Biochemist: The target is phosphoribosylglycinamide formyltransferase from Sphingomonadales, possibly a single domain of it: MLAQTPVAIVPGDTAESLARRVQFAEHQLYPATLAAFVTRERSPDYLRGRVRELAMALPEADEVVSHGMPCFGIVKGKKFAYFTEDHHGDGKIALLVKISGADEQAALIEMDADRYYRPAYFGDGWVGIRLDLGDTDWDAIGEWLRKSWLAVAPKKLAGLMAVAEDF

The starting binder is a nanobody, numbered sequentially along its chain: QVQLQESGGGLVQPGGSLRLSCAASGSIFSNNRMGWYRQTPGNQRELVATISSGGRTNYADSLKGRFTISRENAENTVYLQMNSLKPEDTAIYYCKYLDISRGVSLHIYWGQGTQVTVSS

Predicted structure:
């Protein structure tokens, strides 16, 4: 990602004064551009958009807001994912997905307790995956979403997903 | 399939030291976590220490300072250095391996256990 800063040419400019103004603008641009890129990857709006893009690509996915958080589900079906921000005061920006149960939840947390956690009020069939650590693997997030979708999808719809994997 | 080979258990006097080893072989995924749990009769297995392939460790609070986990990635081997051993450290020590491979598939394997006995 690159950004540009306009540099004015003003009356009385010399080659030196203009060059100094250009250099100053470049120095301001490089640090600010890096800070903005890092901040963007942790911003709720950016993270929500990335999750929405991946979740809505799944067959018959629909988005609704429940208790102030985006929920992704199958139209007229079950929910397979939640995007959360500071859920019940936990200070996290995360994706919640279906898993097989308590053993899988515990093992994921053991594997990486900084990233995986037990979400409040969702029980042992769900896991929280933090998105606010600055190193999110979006290919893995897509796989978590697909796996969660498959866990709640009717058999007929799951068959359509298998065909789509031929892409 | 992952196989775990534990060694280093035995009988030791209170205050003594032991070093446990666990070598993993087979279909090892590069991003994994290995470690040790222990179990006494009538109780559930409890965490002792784990270490990720990146070197990040986790210890049971009561064992910090006495036990040190380390690993050699080239040989997929983890070590548990146990110092200042007490009779309450007597247990079967189990090696555990876990990873998350492609397709976000979780894999978990346990060793057969090695006995550690601390008594005078």
């Amino acid at each position: 990602m690159l950004a540009q800063t306009p540099v004015a040419i003003v009356p009385g400019d010399t080659a030196e004064s203009l060059a100094r103004r250009v250099q100053f603008a470049e120095h301001q641009l490089y640090p600010a551009t890096l800070a903005a890129f890092v901040t963007r990857e942790r911003s709720p709006d950016y993270l929500r958009g990335r999750v929405r893009e991946l979740a809505m690509a799944l067959p018959e996915a629909d988005e609704v807001v429940s208790h102030g958080m985006p929920c992704f589900g199958i139209v007229k079906g079950k929910k397979f994912a939640y995007f959360t921000e500071d859920h019940h005061g936990d200070g996290k920006i995360a994706l919640l997905v279906k898993i097989s149960g308590a053993d899988e939840q515990a093992a994921l947390i053991e594997m990486d307790a900084d990233r995986y956690y037990r979400p409040a009020y969702f029980g042992d069939g769900w896991v929280g995956i933090r998105l606010d650590l600055g190193d999110t693997d979006w290919d893995a997030i897509g796989e978590w979403l697909r796996k969660s979708w498959l866990a709640v999808a009717p058999k007929k719809l799951a068959g359509l997903m298998a065909v789509a994997e031929d892409f | 399939q992952v196989q775990l080979q534990e060694s280093g258990g035995g009988l030791v006097q209170p205050g003594g030291s032991l070093r446990l080893s666990c070598a993993a072989s087979g279909s090892i995924f590069s991003n994994n976590r290995m470690g040790w749990y222990r179990q006494t009769p009538g109780n559930q297995r409890e965490l002792v220490a784990t270490i990720s392939s990146g070197g990040r460790t986790n210890y049971a609070d009561s064992l910090k300072g006495r036990f040190t986990i380390s690993r050699e990635n080239a040989e997929n081997t983890v070590y548990l250095q146990m110092n200042s051993l007490k009779p309450e450290d007597t247990a079967i020590y189990y090696c555990k391996y876990l990873d998350i491979s492609r397709g976000v598939s979780l894999h978990i394997y346990w060793g057969q256990g090695t006995q550690v006995t601390v008594s005078s």

Where do they meet?

Structural biologist: On a mostly helical surface spanning target residues 104 to 116 and 140 to 147. The binder's R33, Y37, K96 and L98 gather around the target's E110, and its R56 pairs with D112 and D114. From CDR3, I100 lies against the target's M111 and Y116, V104 against the helix bearing W144, and L106 against E104 and A107. All structures and binding outcomes here are computed estimates, and none has been measured.

Biochemist: What does L to E at position 98 of the binder do?

Structural biologist: Predicted affinity is far lower. L98, in CDR3, rests against the target's E110 and M111, and with glutamate the complex cannot be modelled reliably. An acid probably suits neither the greasy methionine nor the like charge of E110.

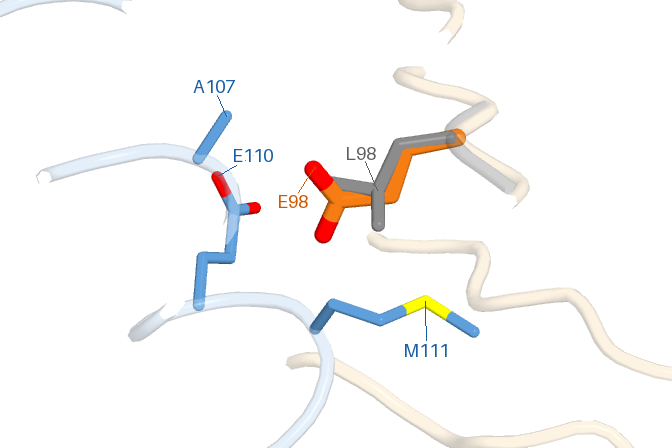
L to E at position 98, laid onto the parent's pose near A107, E110 and M111, with the old side chain gray, the new one orange and target residues blue. The close-ups each come from a single predicted structure, whose polar contacts are dashed; some don't hold up in repeat predictions, and the text doesn't count them.

Biochemist: And N to G at position 32, in CDR1?

Structural biologist: That is expected to hurt. N32 only grazes the target's M111, and glycine makes no consistent contact. So small a loss explains little, though glycine may also loosen the loop.

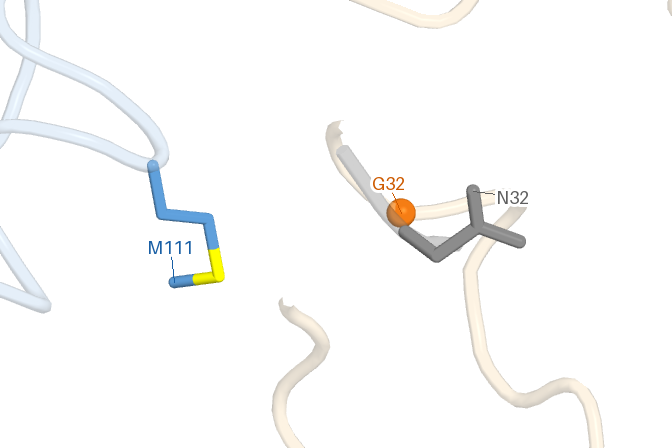
N to G at position 32, with the target's M111.

Biochemist: How about L to K at position 98?

Structural biologist: It is predicted to impair binding severely, again without a trustworthy placement. Lysine could in principle pair with the target's E110, but both charges fare badly, which suggests that leucine's nonpolar contact is what matters.

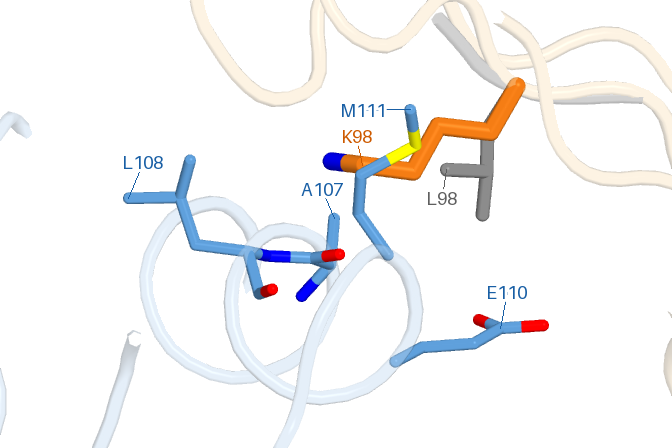
L to K at position 98, laid onto the parent's pose near A107, L108, E110 and M111.

Biochemist: What about S to D at position 105, in CDR3?

Structural biologist: Predicted affinity is higher, and this design becomes the parent sequence. Serine and aspartate both just brush the target's K147, although the negative charge may be welcome near that lysine. The binder's G103 also gains a backbone hydrogen bond to the target's W144.

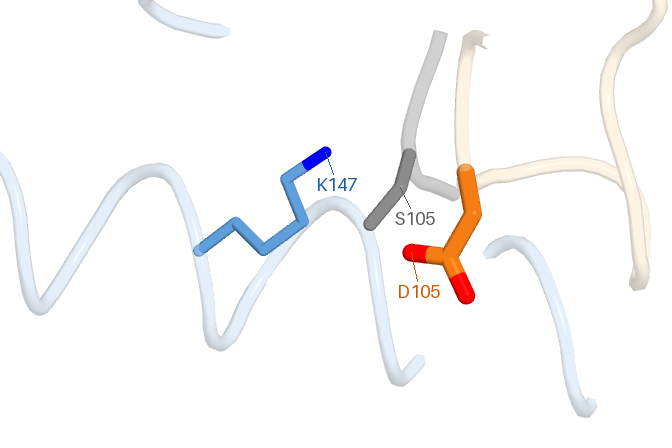
S to D at position 105, with the target's K147.

Biochemist: And I to L at position 100?

Structural biologist: In this parent it is expected to hurt badly. I100 lies against the target's M111 and Y116, whereas the leucine design yields no dependable pose. The side chains differ only in branching, so shape may matter in this loop arrangement, but the contacts cannot settle that.

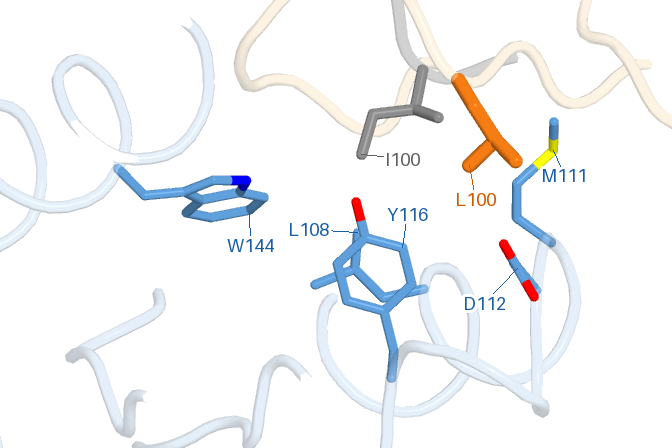
I to L at position 100, laid onto the parent's pose near L108, M111, D112, Y116 and W144.

Biochemist: What happens with G to R at position 103?

Structural biologist: The substitution is predicted to improve binding and joins D105 in the parent sequence. Glycine's backbone hydrogen bonds to the target's Y116 and W144 give way to salt bridges with E143 and E165, which apparently outweigh the nearby like charge of R146. Alongside, the binder's V104 settles against A140, and D105 forms a salt bridge with K147.

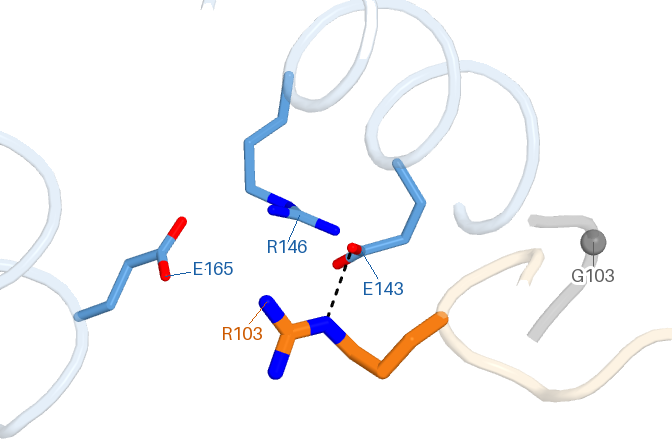
G to R at position 103, with the old binder laid onto the new pose near E143, R146 and E165.

Biochemist: How does I to R at position 100 fare?

Structural biologist: Predicted affinity is much lower. In the current parent, I100 leans on the target's W144, and with arginine the binder finds no convincing position. A long, charged side chain is probably a poor match for this hydrophobic spot.

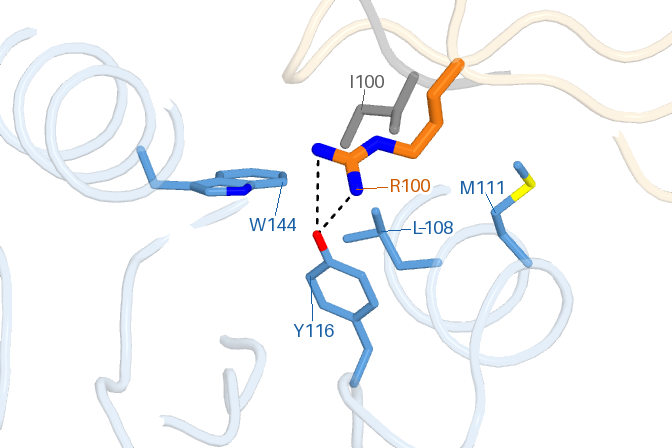
I to R at position 100, with the target's L108, M111, Y116 and W144.

Biochemist: And L to Y at position 98?

Structural biologist: It is predicted to impair binding sharply. Leucine now contacts the target's A107, E110 and M111. Tyrosine keeps E110 and M111 and adds a hydrogen bond to E110, but loses A107. The ring may fit too poorly for that bond to compensate.

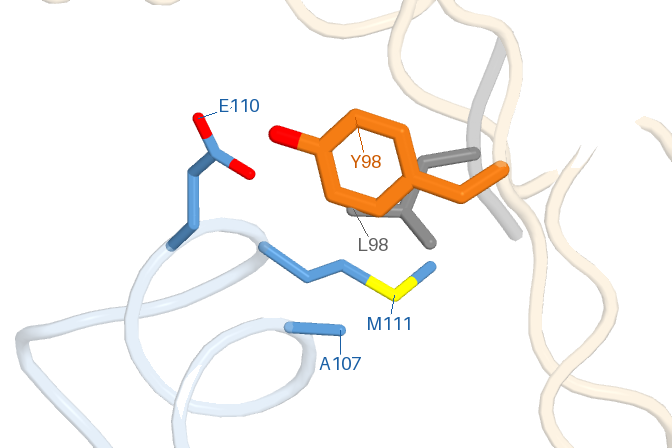
L to Y at position 98, with the target's A107, E110 and M111.

Biochemist: What does R to K at position 103 do?

Structural biologist: Predicted affinity is essentially unchanged, so the parent keeps arginine. Lysine retains the salt bridge to the target's E143 and drops both the E165 pairing and the close approach to R146. A positive charge reaching E143 seems to be the useful feature.

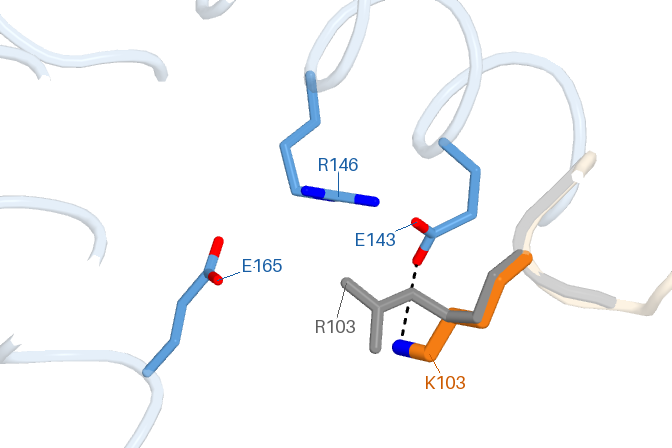
R to K at position 103, with the target's E143, R146 and E165.

Biochemist: What about L to A at position 98?

Structural biologist: That is expected to hurt greatly. Alanine reaches only the target's M111, giving up A107 and E110. The binder's R33 also loses its hydrogen bond to the E110 backbone, and L106 loses E104. With charged, larger and smaller replacements all doing poorly, leucine appears to supply the right nonpolar shape.

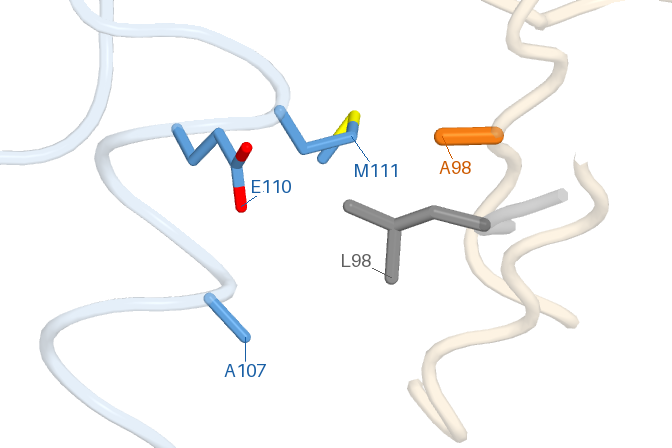
L to A at position 98, with the target's A107, E110 and M111.

Biochemist: And V to I at position 104?

Structural biologist: Predicted affinity is lower. Both residues nestle against the target's A140, E143, W144 and K147, with a backbone hydrogen bond to K147. The contacts do not explain the difference, though the extra carbon could crowd a snug site.

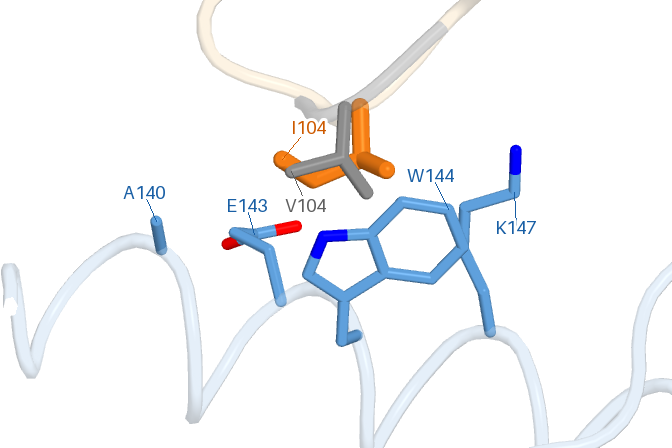
V to I at position 104, with the target's A140, E143, W144 and K147.

Biochemist: How about N to Y at position 31, in CDR1?

Structural biologist: The substitution is predicted to impair binding substantially. N31 sits against the target's M111, which tyrosine only skims. In CDR3, R103 moves away from the target's E143 and R146, and D105 loses its salt bridge with K147. The bulky ring may shift how the whole nanobody sits.

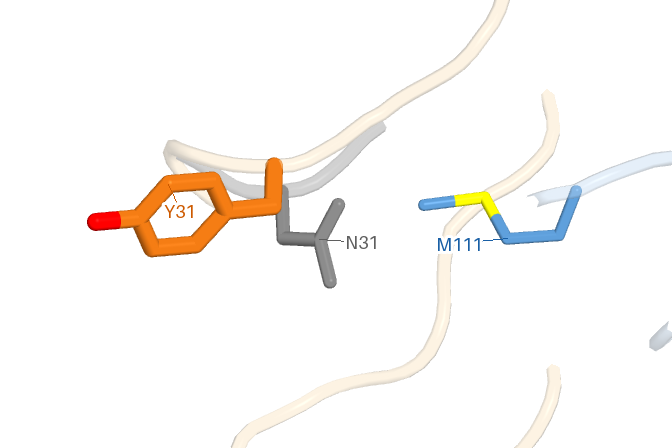
N to Y at position 31, with the target's M111.

Biochemist: What comes of R to K at position 33?

Structural biologist: Predicted affinity is far lower. R33, also in CDR1, lies along the target's E110 and M111 and hydrogen bonds to their backbone, while the lysine design has no reliable pose. Charge alone seems insufficient, perhaps because arginine's flat guanidinium group can bridge neighboring carbonyls.

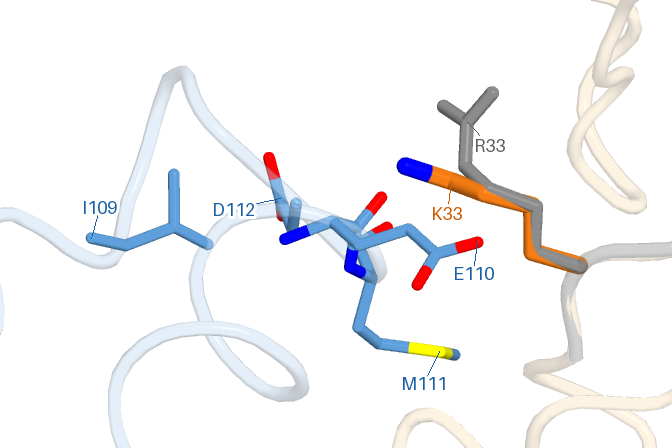
R to K at position 33, laid onto the parent's pose near I109, E110, M111 and D112.

Biochemist: And R to S at that position?

Structural biologist: It is expected to hurt, though less than lysine. Serine hydrogen bonds to the target's E110, and the binder's T50 comes into contact with that residue, but arginine's backbone bonds and its contact with M111 are gone. Both replacements point to a need for arginine's particular geometry.

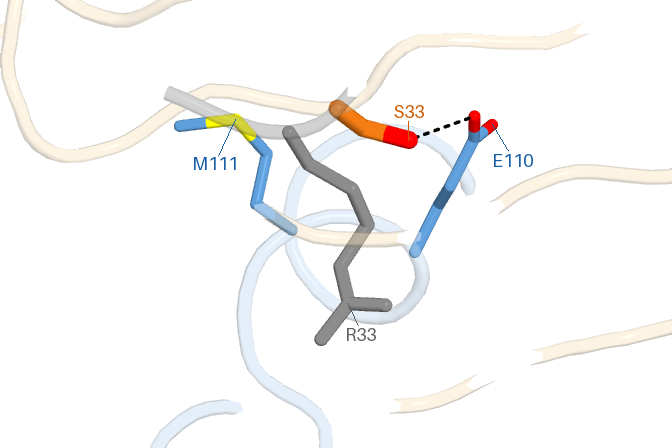
R to S at position 33, with the target's E110 and M111.

Biochemist: What does D to A at position 99 do?

Structural biologist: This is expected to help, and A99 enters the parent sequence. Either residue has only marginal contact with the target's M111, so the contacts offer no explanation. Removing an acid near an acidic surface might be favorable, or CDR3 might adopt its bound shape more easily.

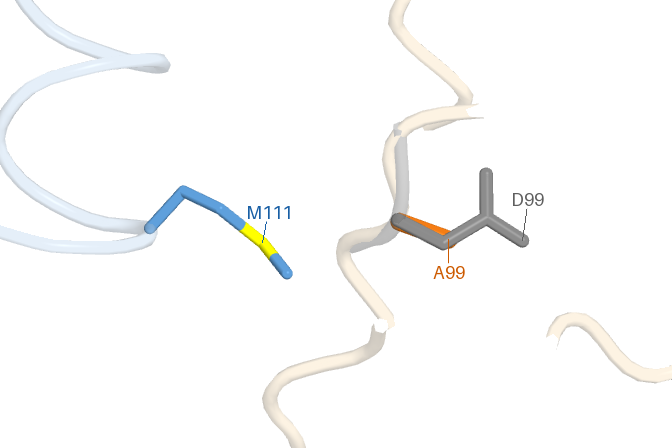
D to A at position 99, with the target's M111.

Biochemist: And I to L at position 100, in this parent?

Structural biologist: Predicted affinity is about the same, so isoleucine stays. Leucine keeps the contact with the target's W144 and adds L108. The same substitution was predicted to be very damaging before R103 and A99 arrived, so tolerance here appears to depend on the surrounding loop.

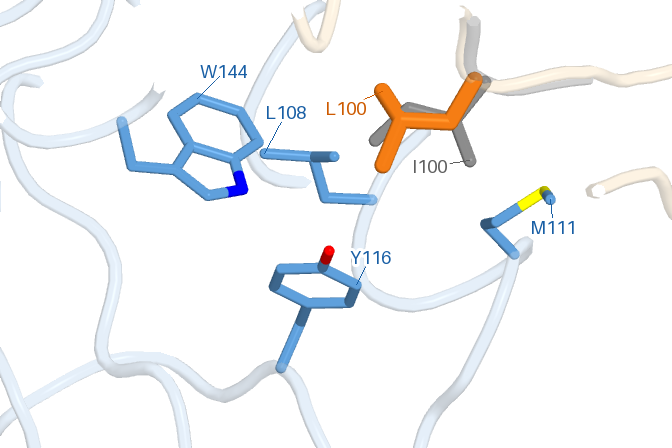
I to L at position 100, with the target's L108, M111, Y116 and W144.

Biochemist: Which design is best overall?

Structural biologist: The one with D to A at position 99, G to R at position 103 and S to D at position 105. Its interface is modelled with confidence, and its predicted affinity is far higher than that of the starting nanobody: QVQLQESGGGLVQPGGSLRLSCAASGSIFSNNRMGWYRQTPGNQRELVATISSGGRTNYADSLKGRFTISRENAENTVYLQMNSLKPEDTAIYYCKYLAISRRVDLHIYWGQGTQVTVSS

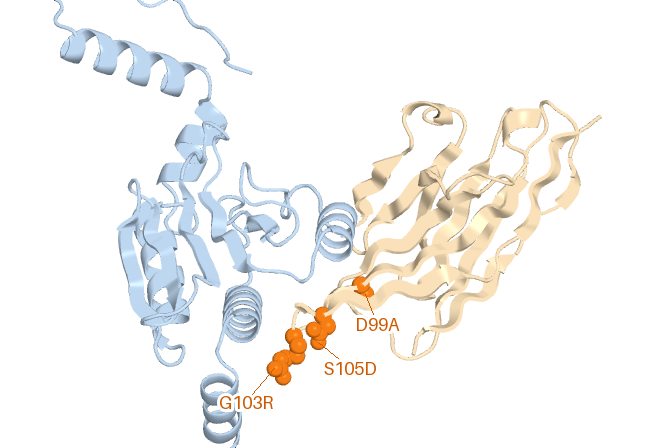
The final complex, with the target pale blue, the binder pale orange and the side chains that differ from the start as orange spheres.

Biochemist: So what does this target want from a binder?

Structural biologist: Around the target's E110 and M111, the predictions favor arginine at binder position 33 for backbone hydrogen bonds and leucine at 98 for a close nonpolar fit. Near W144 they favor valine at 104 and an aliphatic residue at 100, where isoleucine is the safer choice. They also favor complementary charges, with arginine or lysine at 103 facing E143 and aspartate at 105 facing K147, and they prefer alanine to aspartate at 99. The binder's Y37, R56, K96 and L106 contribute modelled contacts but are never varied.

The predictions argue against charge or a change of size at 98, arginine at 100, extra bulk at 104, and lysine or serine at 33. They also favor keeping the asparagines at 31 and 32 over tyrosine and glycine, respectively.